# Side-chain changes in a nanobody against a YtkA-like domain-containing protein

The target is a YtkA-like domain-containing protein from Rhodospirillales.

Target sequence: MRLKLMAVMSMVVGLGAASSTALADPRDYRFEAVDSQVAVSSTATVAVRLIHLPDGKPVAGAILFQPRMEMPMGNMAPMPTKVAPNTPDGKGIYPFTADIGMAGPWTLTVSAKVQGEATTISGSVPFVAAAAAHSSADHKH

Starting nanobody, numbered sequentially along the chain: QVQLQESGGGLVQAGGSLRLSCAASGSISSDYWTTWYRQAPGKQREWVATMMSDGRIIYASSVEGRFTLSRDNAKNTVYLQMNSLKPEDTAVYYCNLFDDNKNYWGQGTQVTVSS

Here is the predicted structure of the unmutated complex.
Amino acid sequence: MRLKLMAVMSMVVGLGAASSTALADPRDYRFEAVDSQVAVSSTATVAVRLIHLPDGKPVAGAILFQPRMEMPMGNMAPMPTKVAPNTPDGKGIYPFTADIGMAGPWTLTVSAKVQGEATTISGSVPFVAAAAAHSSADHKH
Amino acid sequence: QVQLQESGGGLVQAGGSLRLSCAASGSISSDYWTTWYRQAPGKQREWVATMMSDGRIIYASSVEGRFTLSRDNAKNTVYLQMNSLKPEDTAVYYCNLFDDNKNYWGQGTQVTVSS
């Protein structure tokens, strides 16, 4: 208890360094794909982790919002598709269901609110969709 | 500020080969993704191939077995080797890099395959 008060007073003494509220740095977080290769499917699963870079650990309990799933098209407008969040696993995996109608590259753009952070974290995660034409390939015989 | 320059396009007879290059200038990481697209006159832009940062490559079915994507990280350059070219491969070819949450695009290079 009293060590926290001493740390706060130390921040006050250090006024020459910054306007020192302890601000979250959005550069301390990165979204990454659970698997960068996804299926062509109207109900494809697309999943990310949110990583806290200073300790390398996944962030559980974030609220992810405003997902956008788009195929980049260069000088033309990106081709968007439907995407919706599913229930997180509670261990730092955040799944989405997306309508991936075409093979090729797709980008998920998403925002997160992290407990104890004032700043919204945003990022884009690349995926590549491949046609999964062979159900018998999963039988390994 | 990353800039991409495609090169290696030209006129070739059906059955011939071309090698396209995409050179990146500026600061990029070693973990970028590379994609080639193409666009024929009056058609929508079509995906050709993608190399992920881990080196896995996925090709569109129309080019699989004929085109080979590669990269030289020391030169920040990616290559598209195009063999057994067909008239339907005629298009402007665009390279894309995805690095650090940003997409970068080249201006394109023309490939014309005569029958």

All structures and binding effects described here are computed predictions, and none is an experimental finding.

Mutant 1. Changing Ile58 to Trp in CDR2 is predicted to lower binding to the target sharply. In the template, the best design so far, Ile58 rests against target Gln37 and Val128. The mutant cannot be placed on the target with confidence, so its contacts are unknown, but the indole ring may be too bulky for this spot. The starting design remains the template.

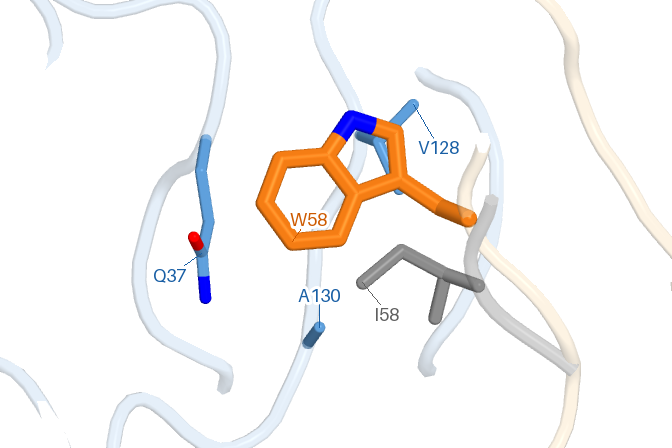
Ile58 to Trp near target Gln37, Val128 and Ala130, with the old side chain in gray, the new one in orange and target residues in blue. Each close-up shows one of several predicted models, with close polar atoms joined by dashes; the text counts only contacts that most of the models share.

Mutant 2. Changing Thr35 to Ala in CDR1 together with Asn101 to Ile in CDR3 weakens predicted binding. In the template, Thr35 grazes target Pro105, and Asn101 hydrogen-bonds to the backbone of target Ser124. An Ile side chain cannot form such a bond, and Ala offers less surface than Thr. Either could matter, but no reliable binding mode emerges and the two effects cannot be separated. Neither change is kept.

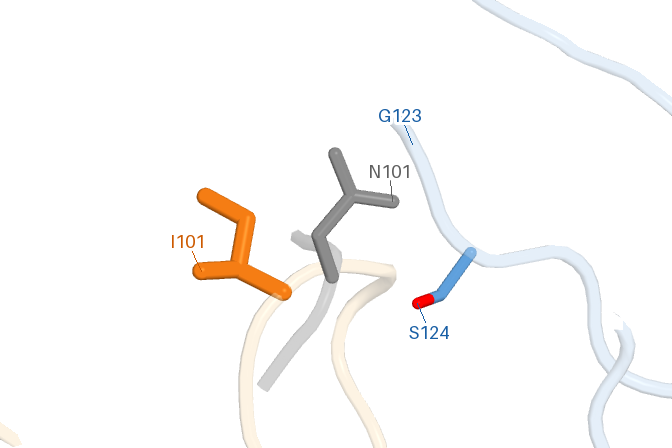
Asn101 to Ile, shown with target Gly123 and Ser124.

Mutant 3. With Asn101 changed to Glu, predicted binding improves. Glu101 preserves the hydrogen bond to the backbone of target Ser124 and adds a contact with target Gly123. The longer side chain probably lies along more of this strand while still offering a hydrogen-bond acceptor. This mutant becomes the template.

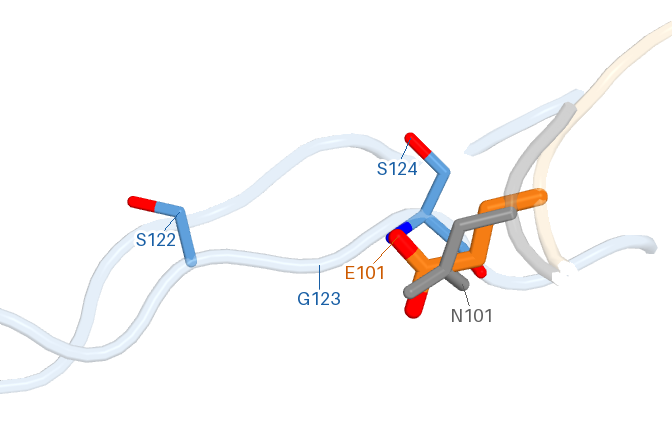
Asn101 to Glu beside target Ser122, Gly123 and Ser124.

Mutant 4. Changing Ile58 to Val may render the binder more potent than the template, according to the prediction. Val58 stays against target Val128 but no longer reaches target Gln37, so the gain does not come from an added contact. Taken with the Trp result, it suggests that a compact hydrophobic side chain fits best here. Val58 is carried forward.

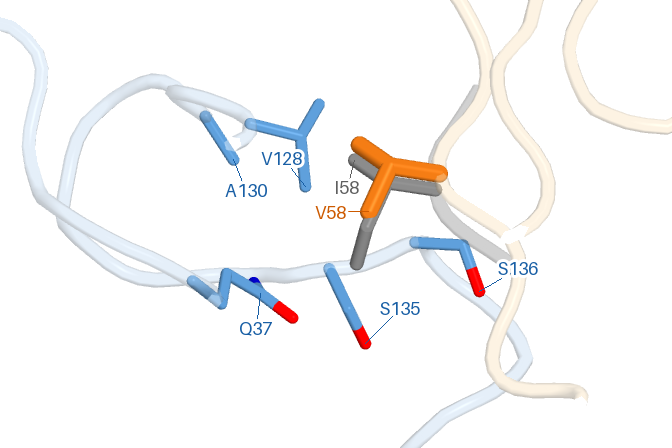
Ile58 to Val, with target Gln37, Val128 and Ala130 among the residues drawn.

Mutant 5. Replacing Phe98 with Met in CDR3 is expected to lower binding substantially. Phe98 lies against target Thr107 and Pro126, whereas Met98 retains only Pro126, and the binder shifts on the target. Binder Arg45 picks up a contact with target Gly74, but binder Thr35 leaves target Pro105, binder Thr50 leaves target Val128, and binder Tyr37 loses its hydrogen bond to the backbone of target Pro72. A flat, rigid ring apparently steadies the interface in a way that a flexible chain does not. Phe98 stays.

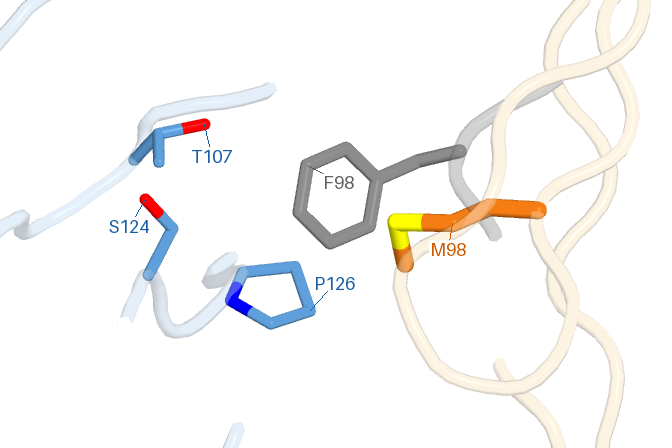
Phe98 to Met, shown with target Thr107, Ser124 and Pro126.

Mutant 6. Changing Thr35 to Ile along with Asp100 to Ser in CDR3 weakens binding in the prediction. Thr35 sits against target Pro105 in the current template, while Ile35, although larger and more hydrophobic, only brushes it. Neither Asp nor Ser at position 100 contacts the target consistently. A poorer fit at position 35 is plausible, but an indirect effect of Ser100 on the loop is not excluded. Both changes are dropped.

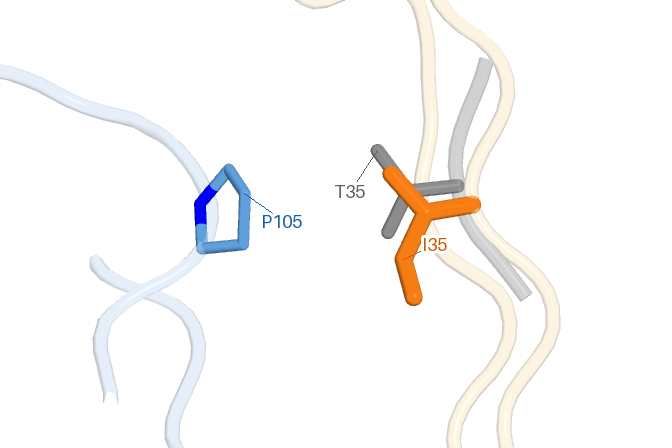
Thr35 to Ile next to target Pro105.

Mutant 7. With Thr35 changed to Asn and Tyr59 to Ala in CDR2, computed binding improves. Asn35 maintains the contact with target Pro105, and position 59 has no lasting contact before or after. Elsewhere, binder Arg45 gains a contact with target Asn75, while binder Arg56 loses a salt bridge with target Asp35. These differences do not clearly explain the gain, and neither change can be credited alone. Both enter the template.

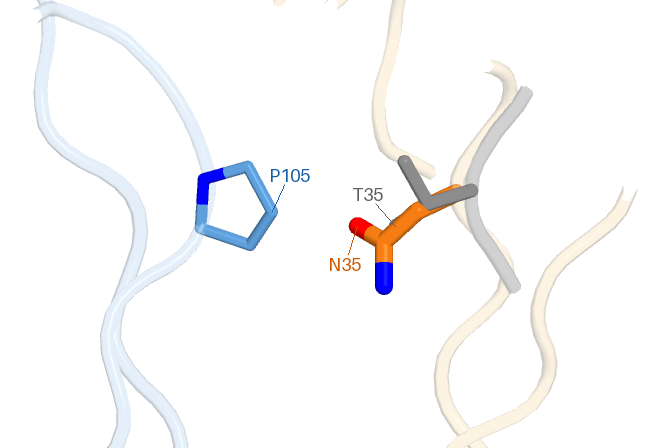
Thr35 to Asn next to target Pro105.

Mutant 8. Changing Phe98 to Val is predicted to leave the binder less potent than the template. Here the Phe98 ring spans target Thr107, Ser124 and Pro126, and Val98 makes no stable contact with the target. Val is hydrophobic but seems too short to reach this surface. The template is unchanged.

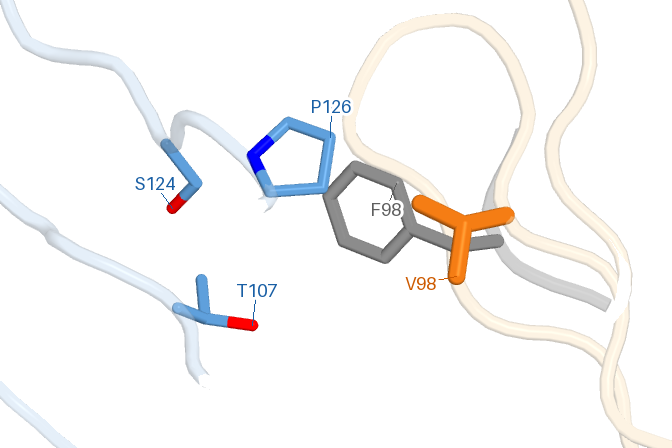
Phe98 to Val, shown with target Thr107, Ser124 and Pro126.

Mutant 9. Introducing two CDR2 changes, Thr50 to Ile and Ile57 to Val, is expected to lower binding. Ile50 contacts target Val128 just as Thr50 does, and position 57 forms no steady contact with either side chain. The contacts therefore give no explanation for the loss. The pair is not retained.

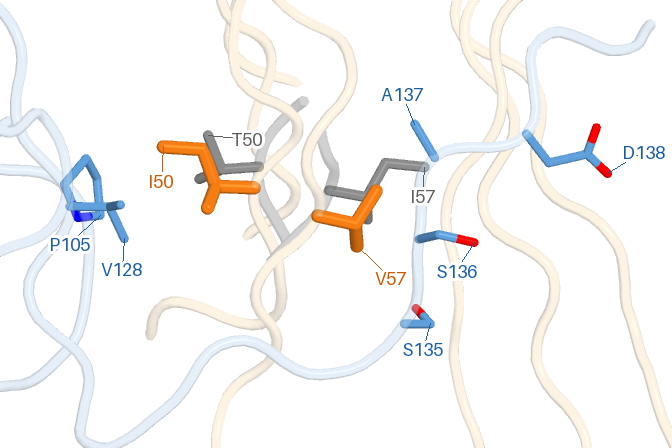
Thr50 to Ile and Ile57 to Val, with target Pro105, Val128 and the stretch from Ser135 to Asp138.

Mutant 10. Changing Thr50 to Val together with Gly55 to Arg in CDR2 leaves predicted binding essentially unchanged. Val50, which is close to Thr in size and shape, keeps the contact with target Val128. Position 55 does not engage the target steadily as Gly or as Arg. Unless the two changes offset each other, the Thr50 hydroxyl appears dispensable. The template keeps Thr50 and Gly55.

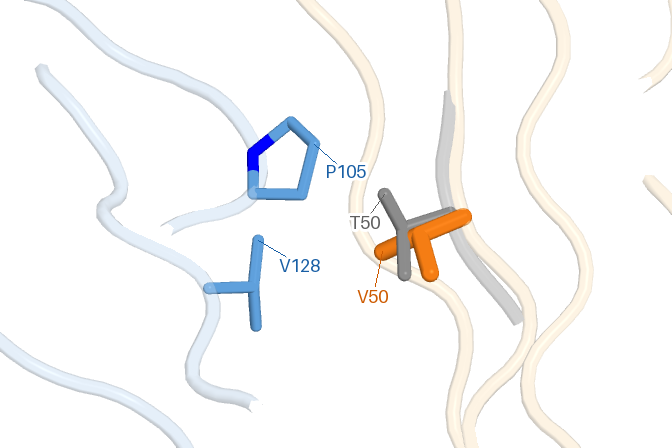
Thr50 to Val near target Pro105 and Val128.

Mutant 11. With binder Asn35 changed to Asp, predicted binding weakens greatly. The new side chain still touches target Pro105, although binder Arg45 loses its contact with target Asn75. Asp and Asn have nearly the same shape, so the likely cause is the cost of placing a negative charge against a nonpolar proline ring, or the loss of the amide as a hydrogen-bond donor. Asn35 is retained.

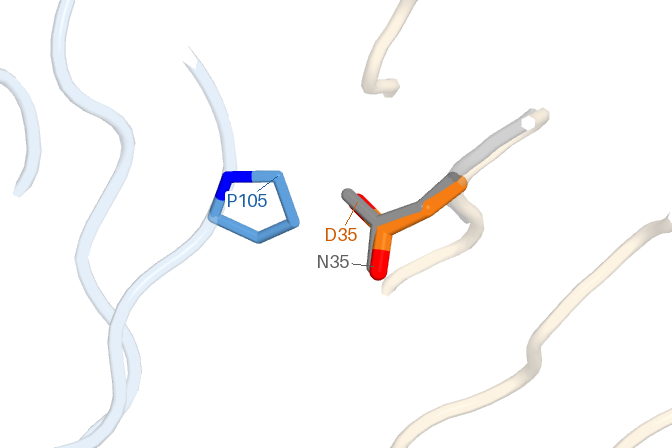
Binder Asn35 to Asp next to target Pro105.

Mutant 12. Changing Trp33 to Leu in CDR1 may render the binder far less potent than the template, by the model's estimate. Trp33 covers target Ser36, Pro126, Phe127 and Val128, of which Leu33 reaches only Pro126. Binder Tyr37 and Glu101 lose their hydrogen bonds to the target backbone, binder Arg45 leaves target Asn75, and binder Asp31 comes close to the like charge of target Glu32. New contacts from binder Met52 to target Gln37 and from binder Arg56 to target Asp35, the latter a salt bridge, do not compensate. The broad indole probably anchors the binder and holds distant contacts in place. Trp33 stays.

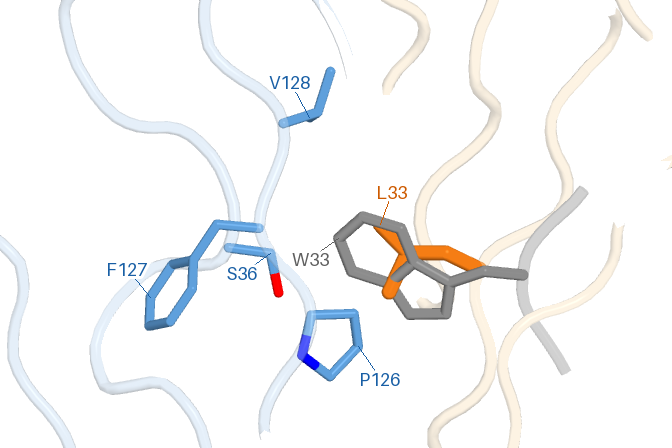
Trp33 to Leu, shown with target Ser36, Pro126, Phe127 and Val128.

Mutant 13. Introducing Ile57 to Val alone is predicted to leave binding intact. Neither side chain has a persistent contact with the target. Because mutant 9 comes from the same template, its loss now points to Ile50, which may crowd a site that accommodates Thr or Val. The template keeps Ile57.

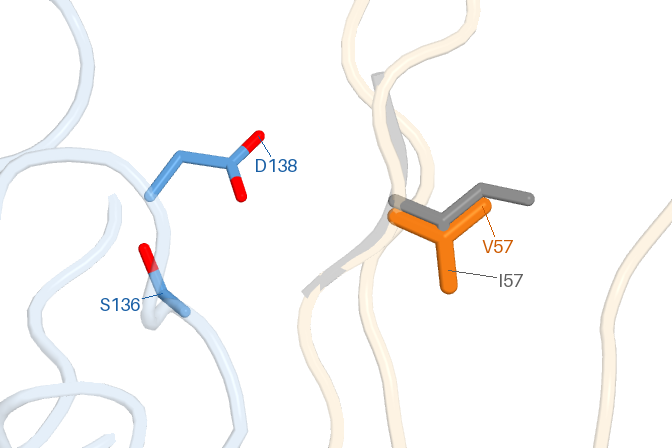
Ile57 to Val, with target Ser136 and Asp138.

Mutant 14. Changing Phe98 to Thr weakens modelled binding severely. Thr98 gives up the contacts with target Thr107, Ser124 and Pro126. Binder Thr50 also separates from target Val128, and binder Glu101 loses both its contact with target Gly123 and its hydrogen bond to target Ser124. Thr is as short as Val and more polar, which may explain the larger loss, and all the replacements tested suggest a need for the ring. The change is discarded.

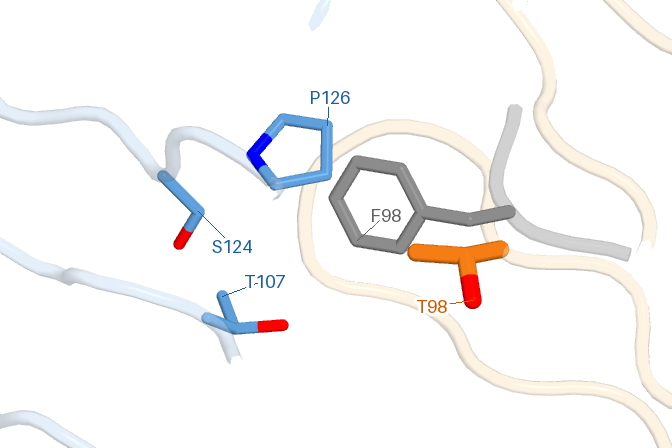
Phe98 to Thr, shown with target Thr107, Ser124 and Pro126.

Mutant 15. With Ile57 changed to Ala, predicted binding holds steady. Ala57, like Ile and Val, has no regular contact with the target, which suggests that this side chain contributes little to the interface. The template stays as it is.

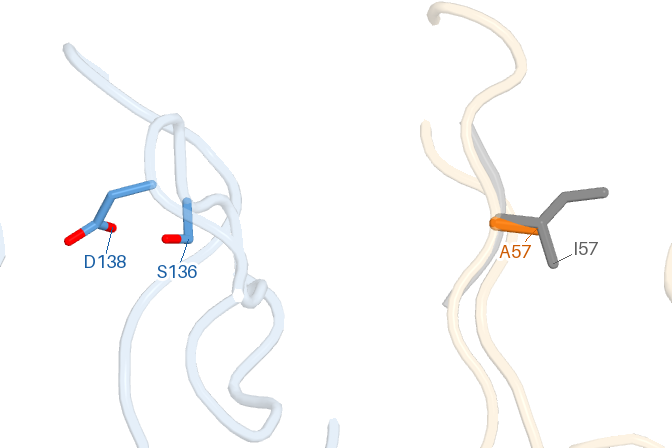
Ile57 to Ala, with target Ser136 and Asp138.

Mutant 16. Changing Arg56 to Leu in CDR2 is expected to make the binder less potent than the template. Arg56 lightly touches target Ser36, and Leu56 makes a similarly faint contact with target Gln37. Binder Met52 gains a contact with target Gln37, while binder Arg45 loses target Asn75. A positive charge near target Asp35 may help, although the template has no salt bridge there, so this explanation is tentative. Arg56 is kept.

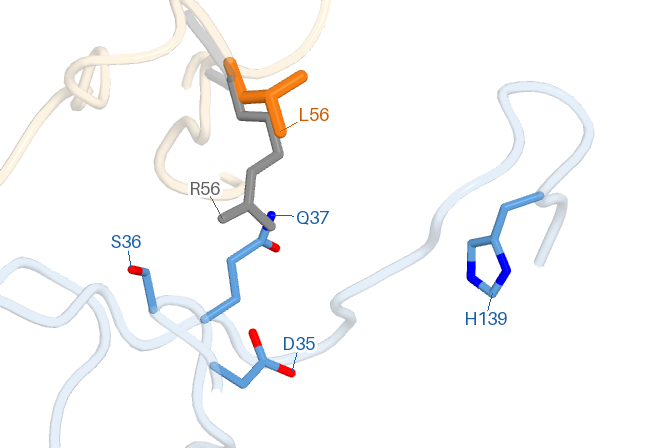
Arg56 to Leu near target Asp35, Ser36, Gln37 and His139.

The best design overall is mutant 7, which carries Thr35 to Asn, Ile58 to Val, Tyr59 to Ala and Asn101 to Glu. It is predicted to bind far better than the starting design, and its interface is modelled with confidence.

Final sequence: QVQLQESGGGLVQAGGSLRLSCAASGSISSDYWTNWYRQAPGKQREWVATMMSDGRIVAASSVEGRFTLSRDNAKNTVYLQMNSLKPEDTAVYYCNLFDDEKNYWGQGTQVTVSS

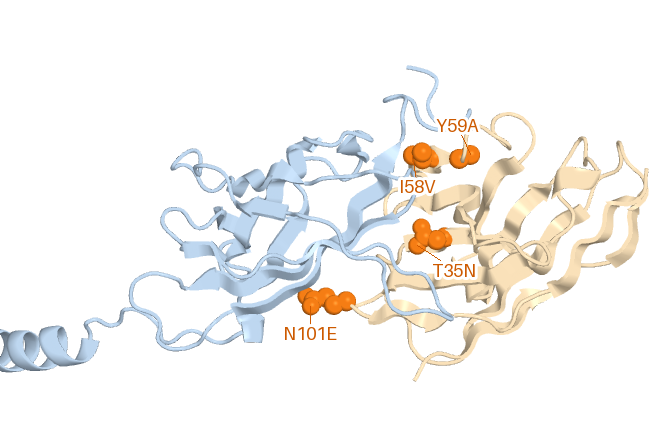
The whole final complex, with the target in pale blue, the binder in pale orange and the side chains that differ from the start as orange spheres.

Against this target, the predictions favor two aromatic anchors on the strand around target Pro126: binder Trp33 over target Ser36 and Pro126 to Val128, and binder Phe98 over target Thr107, Ser124 and Pro126. Binder Thr50, Met52 and Val58 gather around target Val128, where compact side chains are preferred at positions 50 and 58. Binder Glu101 suits the backbone of target Ser124, and neutral, polar Asn35, introduced together with Ala59, suits target Pro105.

The binder framework supplies further contacts, though no change tests them. Its Trp47 lies against target Ala103 to Pro105 and Val128, while its Tyr37, Arg45 and Trp105 hold the target loop from Pro72 to Asn75, with Tyr37 and Arg45 hydrogen-bonding to the backbone. Binder position 57 tolerates smaller side chains. The predictions argue against nonaromatic replacements at binder positions 33 and 98, Trp at 58, Asp at 35, Leu at 56 and probably Ile at 50.